# Minibinder design against an actinomycete LysR family transcriptional regulator

Target sequence: MDTRLLRSFLAVAHSGSFTAAAADLGFTQSTVTGHVQKLERQLGGRLLDRLPAGVVVTDLGARLVTHAEDVLAAEDRLRALSRGDTARPSGTVRIVAPESLCTYRLPAVVAAVRAREPDVQIWLGPGGVGDALDAVARGTADLALTMEPQAPVTDLTVERVGAEPLVLLDHPSSTGGRVTWSDLAARDALLIEEGCGYSDDVAAHLTAAGPASGRRSRFGSIEAVKRCAAVGLGWTALPAVSAESETATGELTVLDGPHLPPCDIHVATHPRRHRGPALDVVLTELRRTWSGER

Starting binder: GVETYELAEDRRGWGRLRRFSSDDSSPSSYVRFPPGSTIEERIRFLIEKQPDNPRFIRLAKRLLAILLFRNGRDEEARDLLRS

All structures here are predicted, and every judgment of binding is computed from them rather than measured.

## Around the target's E148 and D131

Carrying R18K+Y30W, the binder is predicted to bind less well than the starting design, which remains the parent, the best design so far. In the parent, strand residue R18 forms a salt bridge with the target's D201, and loop residue Y30 lies against the target's V129, E148 and P152. The mutant has no reliable docking position, so its contacts cannot be read. Lysine keeps the charge but lacks arginine's broad hydrogen-bonding group, and tryptophan adds bulk; either could matter.

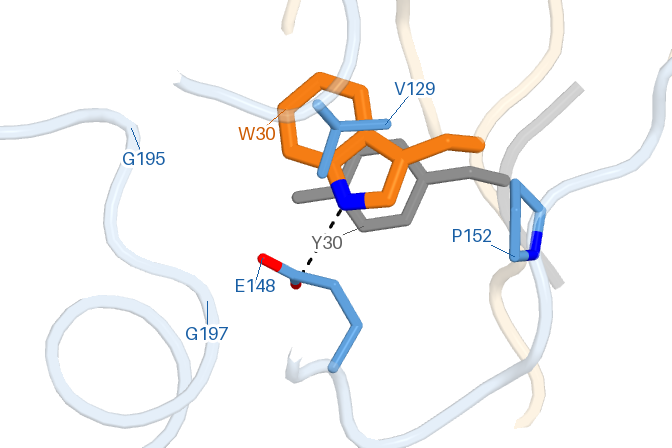
Y30W near the target's V129, E148 and P152, with the old side chain in gray, the new one in orange and target residues in blue. Dashes in these pictures mark polar contacts in a single prediction; the text follows the consensus of the predictions, so the two can differ.

Following T4K+D10Q+R12F, the modelled complex is less stable, and the parent stays. On the binder's first strand, T4 rests on the target's A208 and D10 grazes G130. In the next loop, R12 pairs with the target's D131 and D134. Phenylalanine cannot form these salt bridges, which may contribute, but the mutant's placement is too uncertain to say.

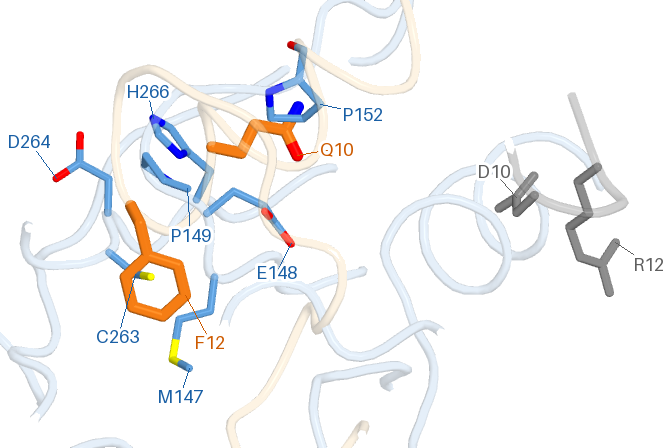
R12F and D10Q, with the mutant laid onto the parent's pose and target residues including M147, E148, P149 and P152.

Summary for F20Y+S29P+Y30W: a predicted improvement, and the new parent. Binder Y20 covers the target's A204 and H205 as the phenylalanine did. P29 trades serine's hydrogen bond to the target's A151 backbone for packing against Q150 and V153, and may stiffen the loop. W30 gives up the target's P152 but keeps V129 and the backbone pairing with V153, and adds a hydrogen bond to E148. Meanwhile, R12 loses its salt bridge to the target's D134. No replacement can take sole credit, but tryptophan evidently fits at position 30, casting suspicion on R18K in the first mutant.

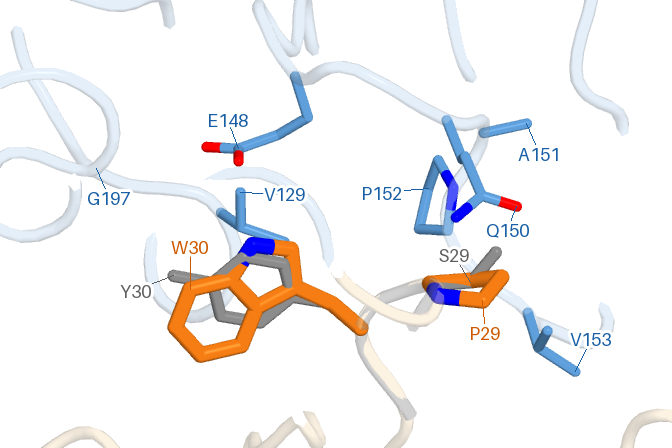
Y30W and S29P beside the target's V129, E148, Q150, P152 and V153.

Carrying R11W+W30L, the binder is predicted to be greatly impaired, and the parent is kept. Tryptophan cannot reproduce loop residue R11's salt bridge with the target's D131. Leucine has neither an aromatic face for the target's V129 and E148 nor a side-chain hydrogen-bond donor. These are plausible costs only, since the mutant cannot be placed with confidence.

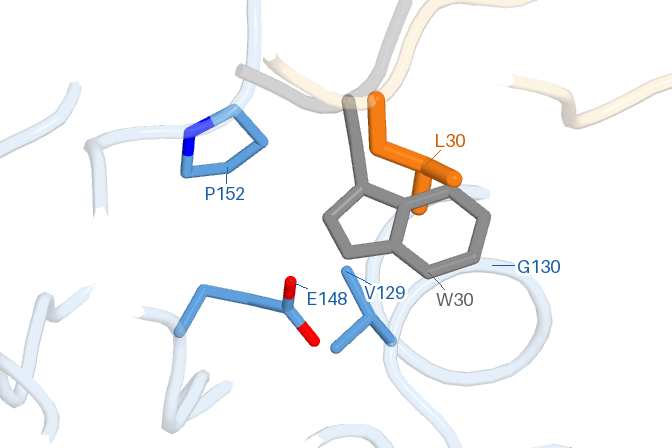
W30L with the target's V129, G130, E148 and P152.

## The target's D201 helix and Q150 loop

Following R11K+R16K+P27M, the complex is computed to be more stable, and this mutant becomes the parent. K11 makes no lasting target contact, so the bridge from position 11 to D131 appears dispensable. That shifts suspicion for the previous result toward W30L, though a bulky W11 could also be harmful. On the binder's second strand, K16 preserves the salt bridges to the target's E148 and D201. On the third, M27 retains the backbone hydrogen bond to the target's Q150 and packs against D201, whereas proline lay against P149. Methionine's reach may help, but its effect is not isolated.

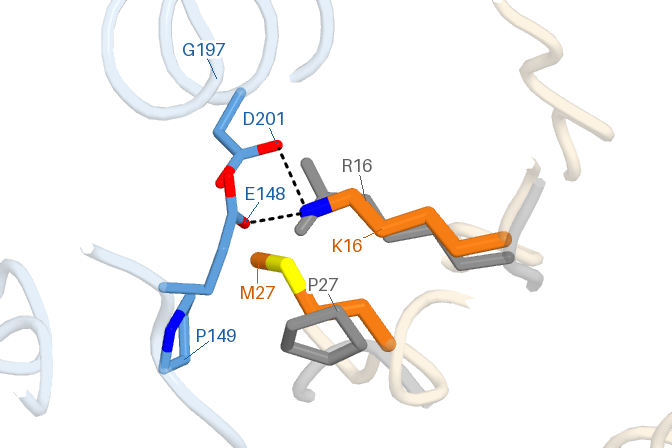
R16K and P27M near the target's E148, P149 and D201.

Summary for S25W+R32K: a predicted gain, carried forward as the parent. On the binder's third strand, S25 offered only a hydrogen bond to the target's H205. W25 spreads over the target's W181, D201, V202, H205, L260 and P261, a largely nonpolar patch suited to a broad ring. Loop residue K32 keeps arginine's salt bridge with the target's D134. Elsewhere, binder T4 packs against A208, R18 meets A204, and Y20 hydrogen-bonds to the D201 backbone. The new packing by W25 is the likeliest cause, although it is not tested alone.

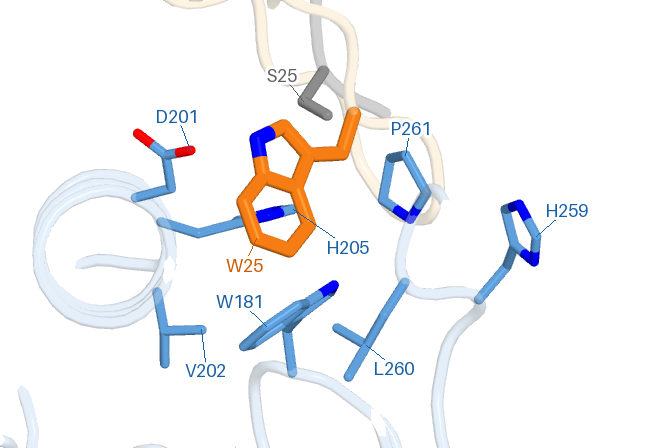
S25W among the target's W181, D201, V202, H205, L260 and P261.

Carrying E6T+F56Y, the binder is essentially unchanged in predicted binding, and neither replacement is adopted. E6, on the binder's first strand, only brushes the target's A204, and T6 has no persistent contact. Y56, on the binder's second helix, just reaches the target's Q150. Such marginal changes fit the flat result.

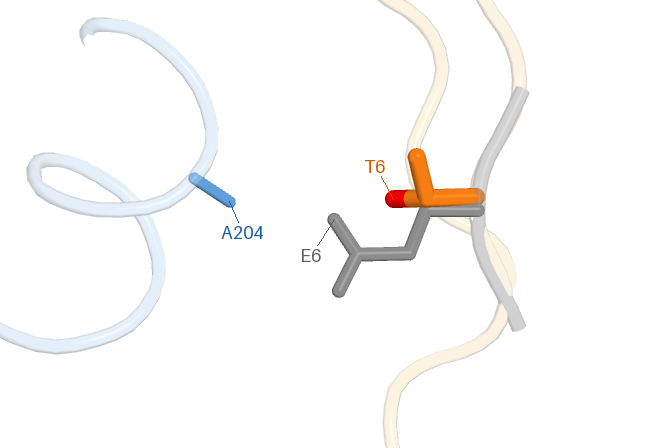
E6T near the target's A204.

Following R42Q+F56Y+R73K, the modelled complex is about equally stable, so the parent stands. Binder positions 42, in the first helix, and 73, in a loop, make no regular target contact before or after replacement. Y56 again only skims the target's Q150.

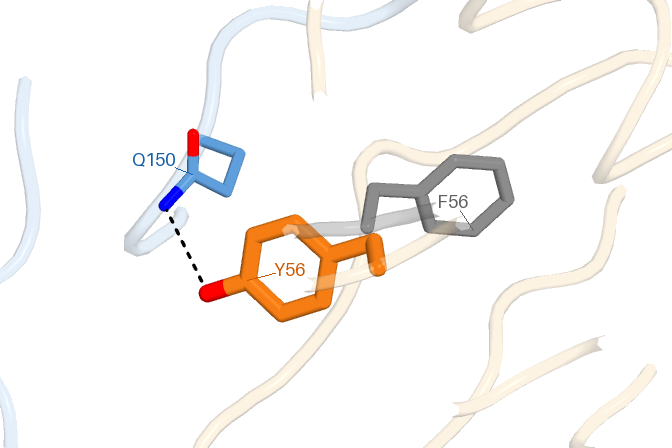
F56Y near the target's Q150.

## Along the target's H205 and A204

Summary for R12Y+Y20H+W25K: a large predicted setback, leaving the parent in place. Binder Y12 still lies against the target's G130, D131 and D134, but a hydrogen bond replaces the salt bridge to D131. H20 keeps the packing on the target's A204, H205 and A208 but loses the hydrogen bond to the D201 backbone. K25 abandons the patch that tryptophan covered, probably a major cost. Binder M27 and P29 also lose contacts with the target's Q150, and M27 leaves D201. New packing by binder W14, R18 and D24 does not appear to compensate.

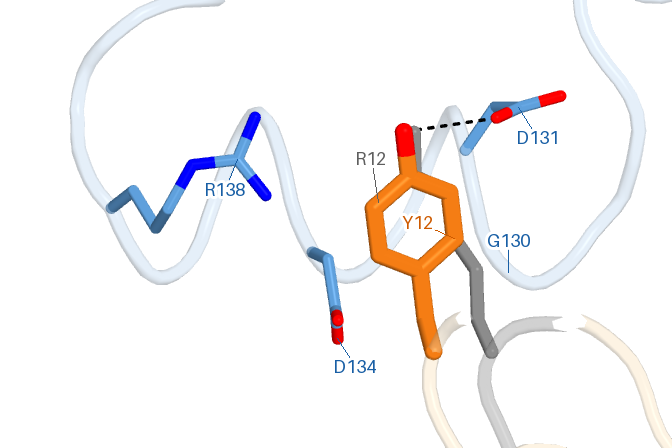
R12Y with the target's G130, D131, D134 and R138.

Carrying E6G+Y20H+D24R, the binder is predicted to bind far more weakly, and the parent is retained. Binder E6 and D24 only graze the target's A204 and H205, respectively, and their replacements make no stable contact. H20 keeps only the target's A204, losing H205, A208 and the bond to D201. Again M27 slips off the target's D201 and P29 off Q150, while W14 and R18 gain some packing. Both Y20H mutants fare badly, suggesting that histidine is too short or polar here, though glycine could also destabilize the binder's first strand.

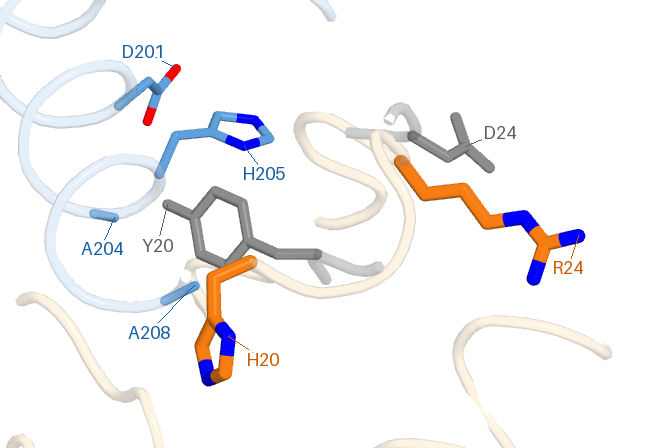
Y20H and D24R near the target's D201, A204, H205 and A208.

Following E6T+L63A, the complex is predicted to be more stable, making this mutant the parent. Binder T6 touches the target's A204 as lightly as glutamate did, and position 63, in the second helix, has no sustained target contact with either side chain. The contacts do not explain the gain. E6T was neutral alongside F56Y, so an indirect effect of L63A on the binder's fold is possible but unproven.

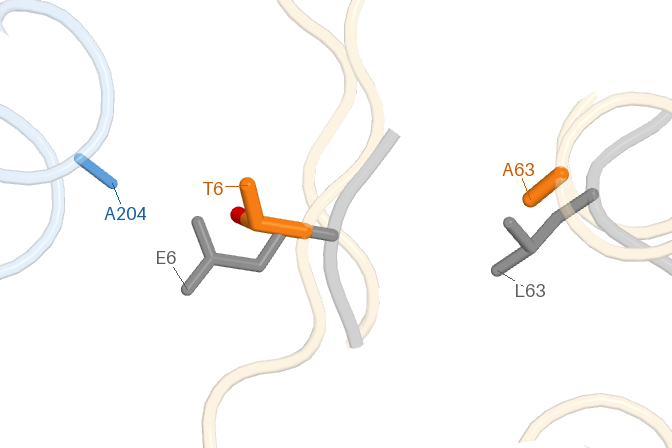
E6T and L63A, with the target's A204.

## From the target's Q150 loop to its D131 helix

Summary for G36F+F56Y: a neutral change in predicted binding, not carried forward. Binder loop position 36 stays clear of the target. Y56 now packs against the target's Q150 and hydrogen-bonds to it, yet no benefit appears. An exposed hydrogen bond may merely replace one made with water.

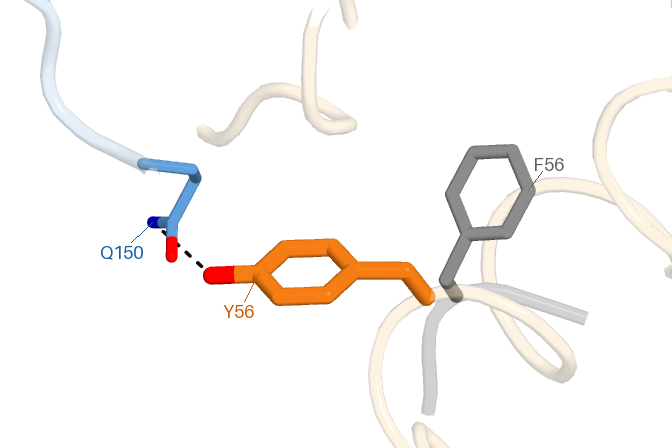
F56Y beside the target's Q150.

Carrying R12F+M27I+V31F, the binder is impaired in predicted binding, and the parent remains. F12 still rests on the target's G130 and D131 but loses the salt bridge and the packing on D134. Escaping the like charge of the target's R138 seems too little in return. I27 keeps the parent's packing on the target's P149 and D201 but loses the backbone hydrogen bond to Q150, perhaps because its branched side chain shifts the strand. Loop residue F31 hardly reaches the target's V153, against which valine packed. Any of these losses could contribute.

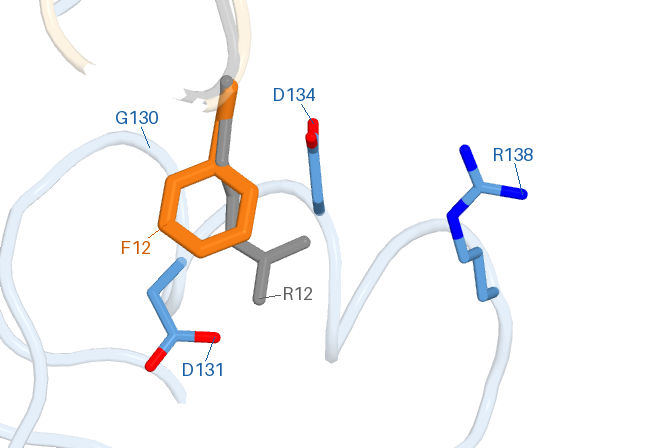
R12F with the target's G130, D131, D134 and R138.

Following R12D+Y20F+W30A, the modelled complex is much less stable, with no dependable binding position, and the parent is kept. Aspartate at binder position 12 would face the target's acidic D131 and D134. Alanine removes the ring that covered the target's V129 and E148. Phenylalanine lacks the hydroxyl available to bond with the target's D201 backbone, but it worked in the starting design, so the other replacements are likelier causes.

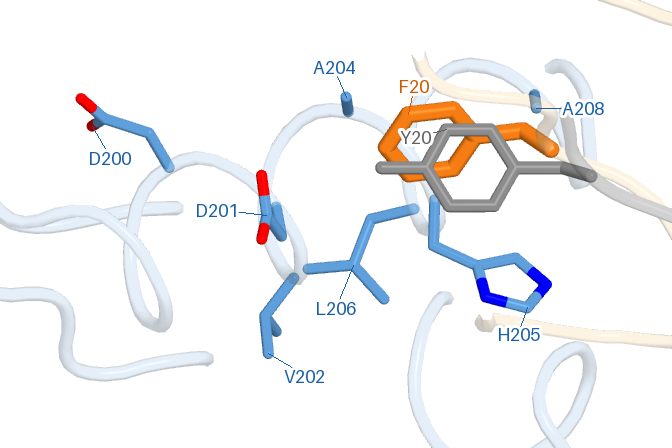
Y20F, with the mutant laid onto the parent's pose, near the target's D201, A204, H205 and A208.

## The interface as a whole

The best design carries E6T+R11K+R16K+F20Y+S25W+P27M+S29P+Y30W+R32K+L63A. It has a confidently modelled interface and is predicted to bind far better than the start.

Final binder: GVETYTLAEDKRGWGKLRRYSSDDWSMSPWVKFPPGSTIEERIRFLIEKQPDNPRFIRLAKRALAILLFRNGRDEEARDLLRS

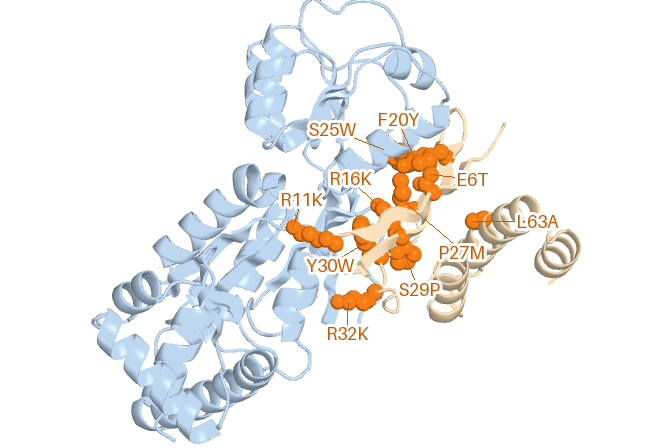
The final complex, with the target in pale blue, the binder in pale orange and side chains that differ from the start as orange spheres.

The predictions favor large aromatic side chains on the binder: W25 on the target's V202, H205, L260 and P261; Y20 along A204, H205 and A208; and W30 against V129 and E148. Binder W14, never varied, covers the target's G130 and L133 and hydrogen-bonds to D134.

They also favor positive residues opposite the target's acids: R12 at D131, K16 between E148 and D201, R18 at D201, and K32 at D134. Lysine serves at binder positions 16 and 32, while arginine is the safer choice at 12 and 18. Along the target's Q150–V153 loop, the best models keep backbone hydrogen bonds from binder M27 and W30, with compact packing from P29 and V31.

The replacements to avoid, each seen only in combination, are aromatic or acidic residues at binder position 12, histidine at 20, lysine at 25, and leucine or alanine at 30. Tyrosine at 56 brings no predicted benefit, even when it reaches the target.